# Mutating an antibody Fv against an RNA-binding protein from Bacillota

Target sequence, possibly a single domain of the protein: MCESTAYLITPEGERKIMDYVVEIIPQADGKLFLSDILGEEKIIEGMLKEVKLLDHKIMIEKIN

Starting Fv, with each chain numbered sequentially: VH: EVKLLESGGGLVQPGGSLKLSCAASGFTINRYYMNWVRQAPGKGLEWIGEINRIGDKTNYTPSLKDKFIISRDNAKNTLYLQMIKVRSEDTALYYCVRWDNKVDMFDSWGQGTLVTVSA VL: QAVVTQESALTTSPGETVTLTCRSSTGAITEDSAVNWVQEKPDHLFTGLIGGTTNRNPGVPARFSGSLIGDKAALTITGAQTEDEAIYFCALQRGDGWVFGGGTKLTVL

Predicted structure:
Amino acid sequence: MCESTAYLITPEGERKIMDYVVEIIPQADGKLFLSDILGEEKIIEGMLKEVKLLDHKIMIEKIN
Amino acid sequence: EVKLLESGGGLVQPGGSLKLSCAASGFTINRYYMNWVRQAPGKGLEWIGEINRIGDKTNYTPSLKDKFIISRDNAKNTLYLQMIKVRSEDTALYYCVRWDNKVDMFDSWGQGTLVTVSA
Amino acid sequence: QAVVTQESALTTSPGETVTLTCRSSTGAITEDSAVNWVQEKPDHLFTGLIGGTTNRNPGVPARFSGSLIGDKAALTITGAQTEDEAIYFCALQRGDGWVFGGGTKLTVL
Repeated sequence: MCESTAYLITPEGERKIMDYVVEIIPQADGKLFLSDILGEEKIIEGMLKEVKLLDHKIMIEKIN
Repeated sequence: EVKLLESGGGLVQPGGSLKLSCAASGFTINRYYMNWVRQAPGKGLEWIGEINRIGDKTNYTPSLKDKFIISRDNAKNTLYLQMIKVRSEDTALYYCVRWDNKVDMFDSWGQGTLVTVSA
Repeated sequence: QAVVTQESALTTSPGETVTLTCRSSTGAITEDSAVNWVQEKPDHLFTGLIGGTTNRNPGVPARFSGSLIGDKAALTITGAQTEDEAIYFCALQRGDGWVFGGGTKLTVL
């Protein structure tokens, strides 16, 4: 059920950020806080662009 | 002190199978994605695949998907690579590599174990 | 399929600054590409130097730095030493997988 994978869109493709994402929380200055089902945390620069529910994919893109 | 020690390499005939091990010490592997990378004689590096921290999701280089099975035993602090129906082109040094997702780094490499596929 | 391209060989001298580059056939490399640089010394001794495009692995000499030059990732050795003679690989993520470049043989004369 919590099978969503977060990806960061880059000019050369997509890069996997985190499997089994359970939280995505907007932060200041164009950042996102992510955490997974095991409690690993990561802060990345970007904003949610797209959530593909049927594909279990969360797409993040850096805002310039 | 972080160490990765591969074992289980050796001579195997084409069509045979072999299971490689990587014993980790100085850290617990349950906090890290673990990887296998190989280098054929006189060649560069080829990423074989990864396994997530839980051990339930694996990803492989597409051309290698049906040739290898990566598994882990977090209680034994050990990573495995099952090789299936080996061919001569699978002759290589096989390396265990730790991925640190917090800093996006392949930060620790084992010394490799040699697999030689010969009739 | 995507190609990761590096110079096949470079020659430098002790004390000189040398820059190795890494290029992706699918588009520009950015800070978010999480480029990794790995050093191979004899006998097949691999050391992770850089991850996350710019982050130096603890214990790696400060003369090694990761950066971007235009659309390429770069590994710069500021004040090369004779022991830096090695093969250097870059790696890029493609979706869920990784691709290594062909490696650059650095000669220090």

All structures and outcomes described here are computed predictions, not experimental measurements.

## Step 1: heavy Ile54Val, Asn59Arg and Lys102Glu

This variant is predicted to bind worse than the starting design. In CDR-H2, heavy Ile54 rests against target Tyr20 and Leu38, but the shorter valine reaches only Leu38. Heavy Arg59 gains a salt bridge to target Asp19 and a hydrogen bond to Thr5, yet brings its positive charge close to Lys16. Heavy Glu102 makes no lasting contact. Lost packing and charge repulsion may outweigh the gains, and the starting sequence remains the working design.

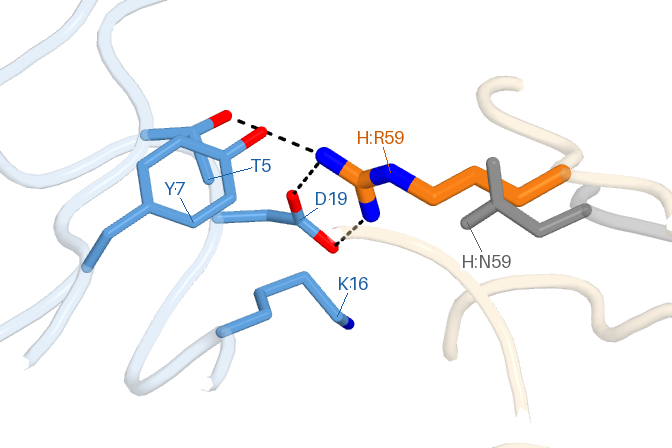
Heavy Asn59Arg near target Thr5, Tyr7, Lys16 and Asp19, with the old side chain in gray, the new one in orange and target residues in blue. Each close-up shows one of several predicted models, with close polar atoms joined by dashes; the discussion ignores those that don't recur across predictions.

## Step 2: heavy Tyr33Leu and light Asp32Tyr

Predicted binding is worse, and neither mutation is kept. In the working design, heavy Tyr33 in CDR-H1 hydrogen-bonds to target Asp19, while light Asp32 in CDR-L1 touches target Leu8 and pairs with Lys62. Leucine lacks the hydroxyl, and tyrosine replaces a small acid with a bulky ring. The variant cannot be placed reliably on the target, so its contacts offer no explanation.

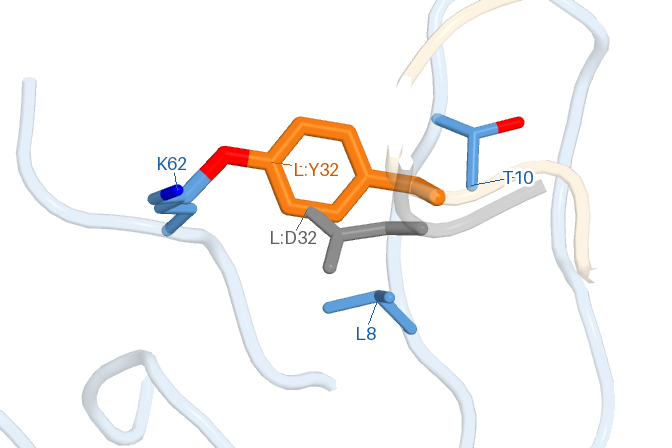
Light Asp32Tyr beside target Leu8, Thr10 and Lys62.

## Step 3: heavy Asn30Asp and Trp99Arg

The pair is predicted to bind better and enters the working design. Heavy Asp30 only grazes target Leu38, and heavy position 99 in CDR-H3 has no stable contact before or after, so any benefit is probably indirect. Nearby, heavy Tyr33 shifts its hydrogen bond to the backbone of target Asp19, heavy Asn52 settles against Asp19, and heavy Ile54 reaches target Ile37. Some polar contacts disappear, including the salt bridge from heavy Arg53 to target Glu40.

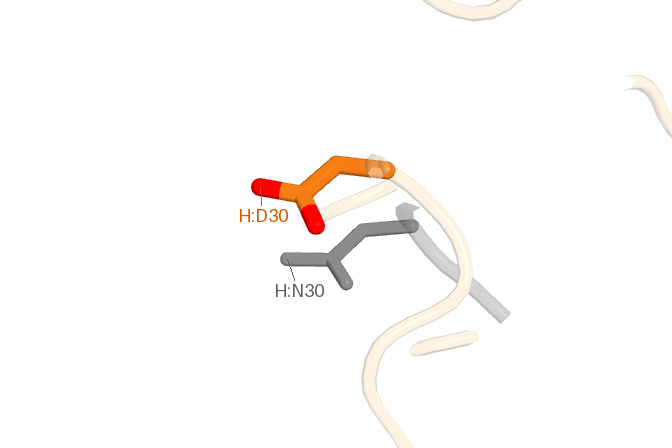
Heavy Asn30Asp, with no target residue near enough to draw.

## Step 4: light Asp32Val and Arg94Tyr

These mutations are predicted to bind better together, and both are carried forward. Light Val32 gives up the salt bridge to target Lys62 and instead packs against that residue, while retaining contact with Leu8 and Thr10 and a backbone hydrogen bond to Arg15. A compact nonpolar group plausibly suits this patch, since lysine offers a hydrocarbon stem as well as a charge. In CDR-L3, light Tyr94 lies against target Glu12, as arginine did. Neither mutation can be credited alone.

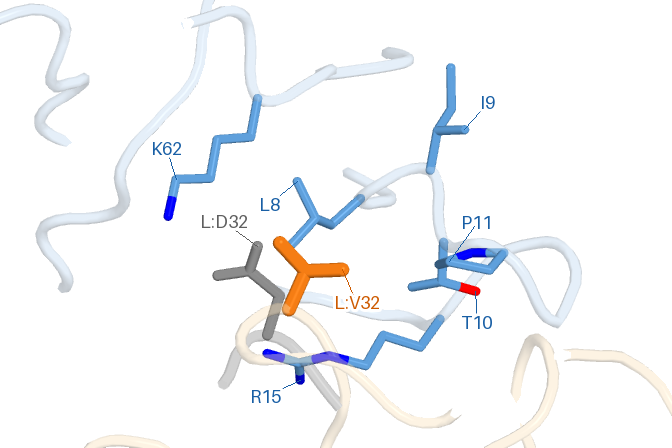
Light Asp32Val among target Leu8, Ile9, Thr10, Pro11, Arg15 and Lys62.

## Step 5: heavy Asp30Leu and Tyr33Phe

The result is predicted to bind far worse, so the working design stands. Heavy position 30 still only brushes target Leu38. Without its hydroxyl, heavy Phe33 cannot hydrogen-bond to the backbone of target Asp19, and the ring barely reaches that residue. The packing gained by heavy Asn52 and Ile54 in step 3 also goes. The hydroxyl may therefore help seat the neighboring loop, a reading consistent with step 2.

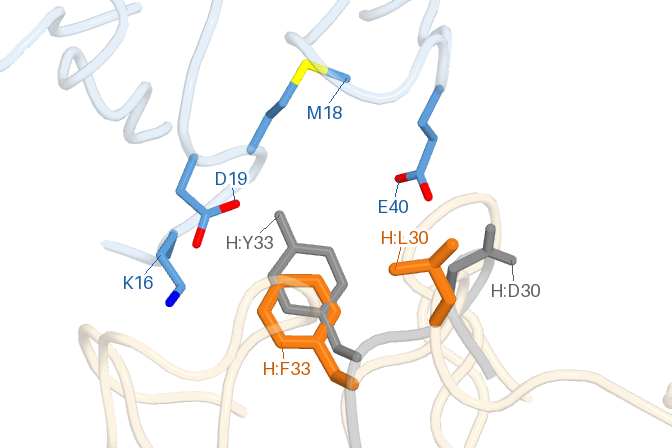
Heavy Tyr33Phe and Asp30Leu, shown with target Lys16, Met18, Asp19 and Glu40.

## Step 6: heavy Asn59Pro and light Gly95Ser

Binding is predicted to be much worse, and the pair is discarded. Light Gly95 in CDR-L3 pairs backbone to backbone with target strand residues Glu14 and Lys16. Serine bonds to the backbones of Glu12 and Glu14 instead, and light Gln93 loses its hydrogen bonds to target Arg15 and Lys16. Glycine's small size and flexibility may permit the original alignment. Heavy position 59 remains marginal to the interface, although proline could strain the local backbone.

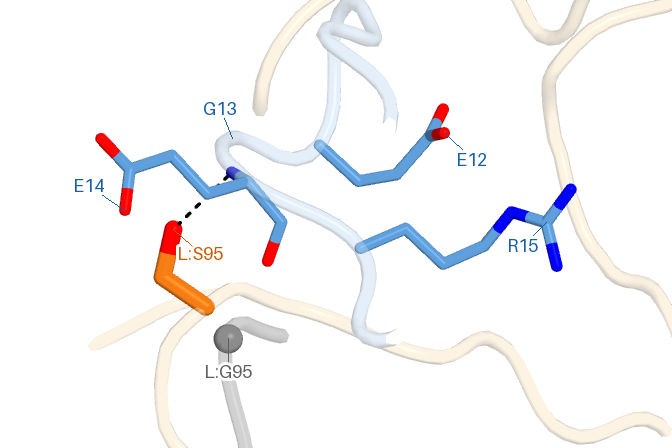
Light Gly95Ser alongside target Glu12, Gly13, Glu14 and Arg15.

## Step 7: heavy Thr58Ala, heavy Met105Leu and light Trp98Tyr

This combination is predicted to bind better and becomes the working design. None of these positions, in CDR-H2, CDR-H3 and CDR-L3 respectively, holds a steady contact with the target before or after mutation. At the interface, light Glu31 simply loses a salt bridge to target Lys62. The contacts do not explain the gain, which might arise from how the loops are supported.

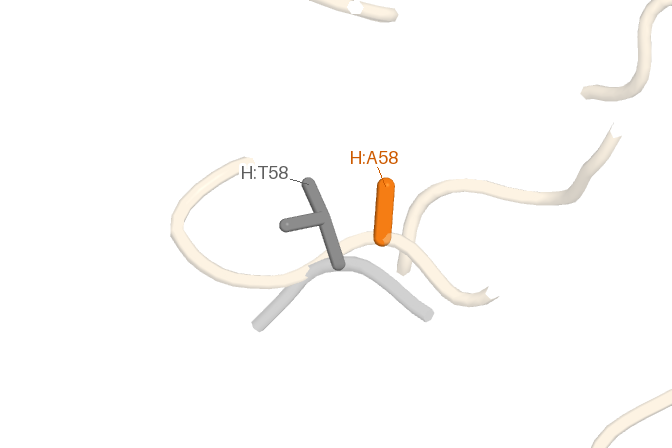
Heavy Thr58Ala, with no target residue within drawing distance.

## Step 8: heavy Arg53His and light Gln93Leu

The variant is predicted to bind far worse and is set aside. Heavy Arg53 forms a salt bridge with target Asp36 and lies against Leu38 and Glu40. The shorter, mostly neutral histidine still hydrogen-bonds to Asp36, but loses the charge pairing and the Glu40 contact. Light Leu93 preserves packing on target Arg15 but cannot reproduce glutamine's hydrogen bonds to Arg15 and the Lys16 backbone. Either loss could account for the decline.

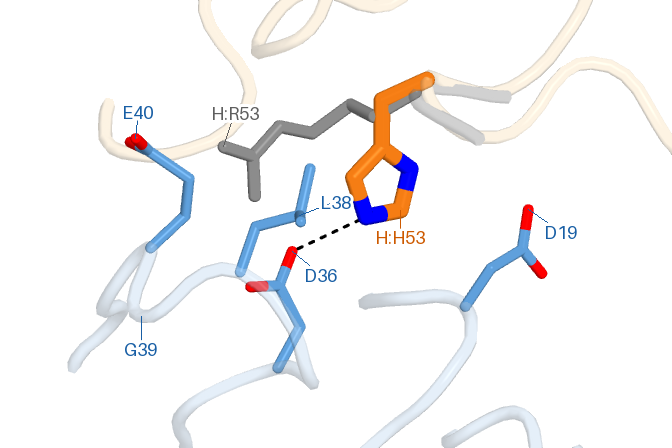
Heavy Arg53His near target Asp19, Asp36, Leu38, Gly39 and Glu40.

## Step 9: heavy Asp104Gly and light Thr26Ser

With these mutations the Fv is predicted to bind worse, and the working design is retained. Glycine removes the salt bridge between heavy Asp104 in CDR-H3 and target Lys42. Heavy Tyr33 and Asn101 also lose their hydrogen bonds to the target backbone. Light Ser26 sits closer against target Glu12 than threonine did, so the missing acid is the likelier cause.

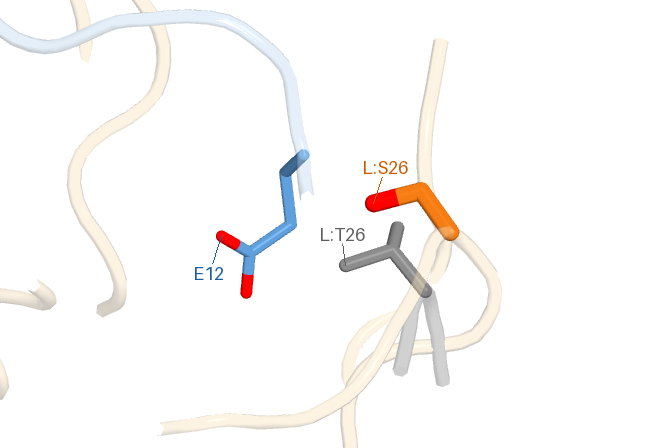
Light Thr26Ser next to target Glu12.

## Step 10: light Val32Gly and Ala34Leu

Predicted binding becomes far worse, and both mutations are dropped. Light Gly32 keeps the backbone hydrogen bond to target Arg15 but has no side chain to cover Leu8, Thr10 and Lys62. Light Leu34 contacts Arg15 just as alanine does, reaching no new partner. Neighboring CDR-L1 residues gain contacts, apparently too little to replace valine's packing, although leucine's bulk may also contribute.

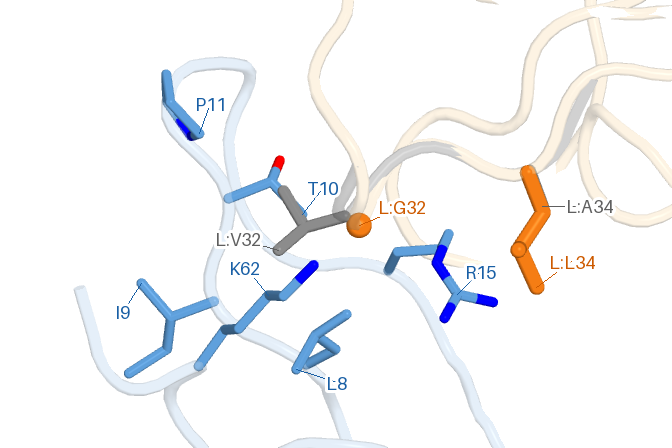
Light Val32Gly and Ala34Leu with target Leu8, Ile9, Thr10, Pro11, Arg15 and Lys62.

## Step 11: heavy Asp30Glu and Asp56Glu

The variant is predicted to bind about the same, so the aspartates stay. The extra methylene lets heavy Glu30 pack against target Leu38. Heavy Glu56 in CDR-H2 maintains the hydrogen bond and packing with target Tyr20, but approaches the like charge of Glu3. These effects may be minor, or they may cancel.

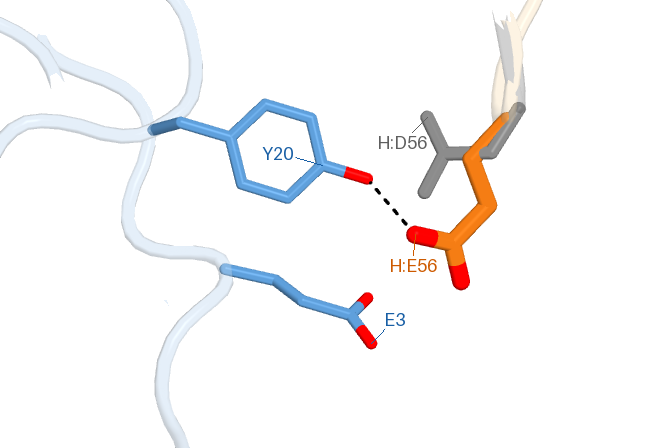
Heavy Asp56Glu with target Glu3 and Tyr20.

## Step 12: heavy Asn101Thr and light Gly97Ala

This pair is predicted to bind much worse and is not adopted. Heavy Asn101 in CDR-H3 links separate target strands: its side chain hydrogen-bonds to the Ile17 backbone and to Glu40, while its backbone bonds to Lys42. Threonine loses the Ile17 bond and the packing on Glu40, and the salt bridge from heavy Asp104 to target Lys42 also breaks. The amide's reach seems important. Light Ala97 makes no stable contact, but could alter a loop shape that glycine allows.

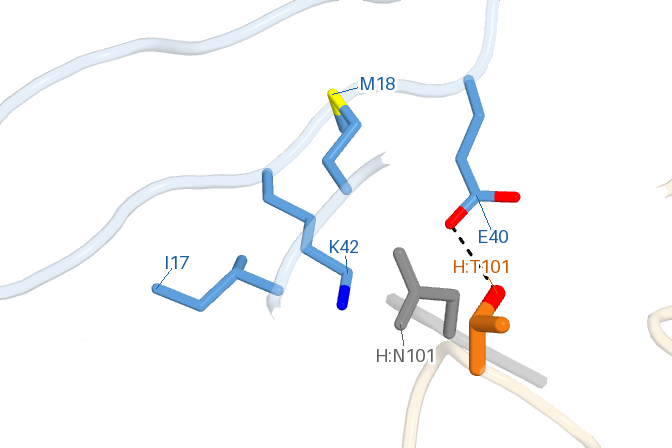
Heavy Asn101Thr among target Ile17, Met18, Glu40 and Lys42.

## Step 13: heavy Ile54Val and Asn101His

Far worse binding is predicted, leaving the working design unchanged. Heavy His101 packs against target Glu40 and keeps its backbone bond to Lys42, but its ring reproduces neither the Ile17 nor the Glu40 hydrogen bond. Heavy Val54 holds target Tyr20 while losing Ile37 and Leu38. As in step 1, valine appears too short to span this hydrophobic patch.

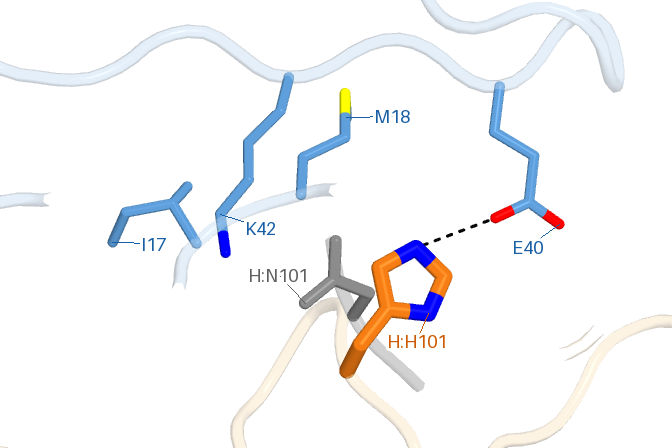
Heavy Asn101His with target Ile17, Met18, Glu40 and Lys42.

## Step 14: heavy Asp56Tyr and light Asp96Glu

Predicted binding is essentially unchanged, and neither mutation is taken up. Heavy Tyr56 loses contact with target Tyr20 altogether. Light Glu96 in CDR-L3 preserves the hydrogen bond and packing with target Tyr7 and adds contact with Lys16, but nears the negative Glu14. Together with step 11, this suggests that heavy position 56 is tolerant, unless the light mutation masks a loss.

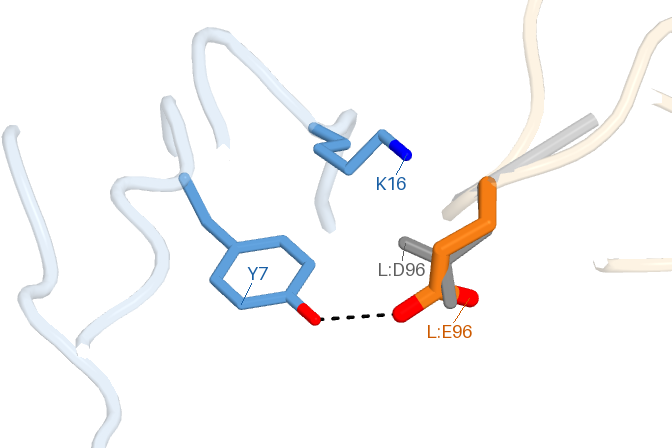
Light Asp96Glu beside target Tyr7 and Lys16.

## Step 15: heavy Asn101Leu, light Thr26Gly and light Ala34Gly

The Fv is predicted to bind far worse, and these mutations are rejected. Heavy Leu101 packs against target Met18 and Glu40, but its nonpolar side chain cannot hydrogen-bond. Light Gly34 largely loses touch with target Arg15, while light position 26 stays peripheral. Threonine, histidine and leucine at heavy 101 all forfeit the bond to the target Ile17 backbone, which suggests a shared cause, although each comes with other mutations.

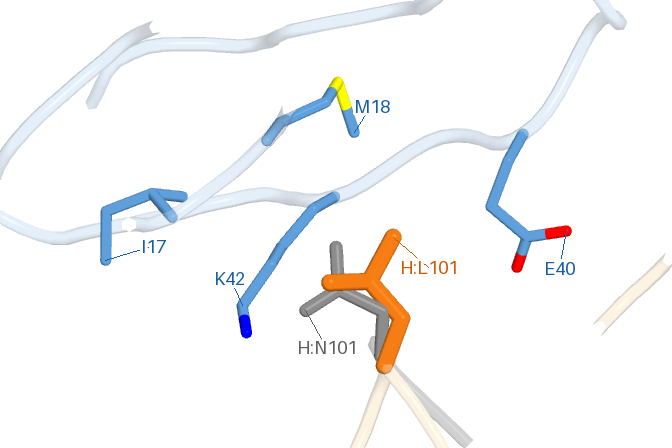
Heavy Asn101Leu facing target Ile17, Met18, Glu40 and Lys42.

## The resulting design

The best design is that of step 7, which has a confidently modelled interface and is predicted to bind far better than the start. It carries heavy Asn30Asp, Thr58Ala, Trp99Arg and Met105Leu, and light Asp32Val, Arg94Tyr and Trp98Tyr.

Final sequence: VH: EVKLLESGGGLVQPGGSLKLSCAASGFTIDRYYMNWVRQAPGKGLEWIGEINRIGDKANYTPSLKDKFIISRDNAKNTLYLQMIKVRSEDTALYYCVRRDNKVDLFDSWGQGTLVTVSA VL: QAVVTQESALTTSPGETVTLTCRSSTGAITEVSAVNWVQEKPDHLFTGLIGGTTNRNPGVPARFSGSLIGDKAALTITGAQTEDEAIYFCALQYGDGYVFGGGTKLTVL

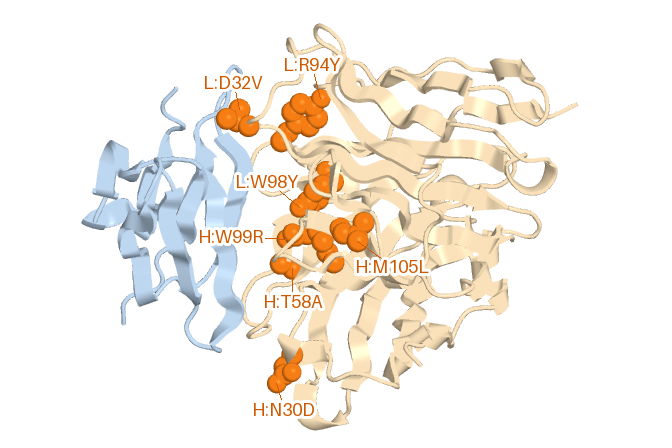
The final complex, with the target in pale blue, the binder in pale orange and side chains that differ from the start as orange spheres.

## What this target wants from a binder

The predictions favor precise hydrogen bonding to the target backbone from Glu14 to Asp19. Glycine at light 95, glutamine at light 93, asparagine at heavy 101 and tyrosine at heavy 33 supply it. They also favor complementary charges, with arginine at heavy 53 for target Asp36 and aspartate at heavy 104 for target Lys42.

Nonpolar contacts appear to need the right size: isoleucine at heavy 54 across target Tyr20, Ile37 and Leu38, valine at light 32 against target Leu8, Thr10 and Lys62, and alanine at light 34 against target Arg15. Heavy 56 and light 96 seem more forgiving, and loop residues that never touch the target can still improve predicted binding.

Because mutations always come in groups, each positional preference is an inference. On that basis, the predictions argue against removing the polar groups that meet the target backbone, adding a side chain at light 95, breaking the heavy-chain salt bridges, or shrinking the residues that cover the hydrophobic patches.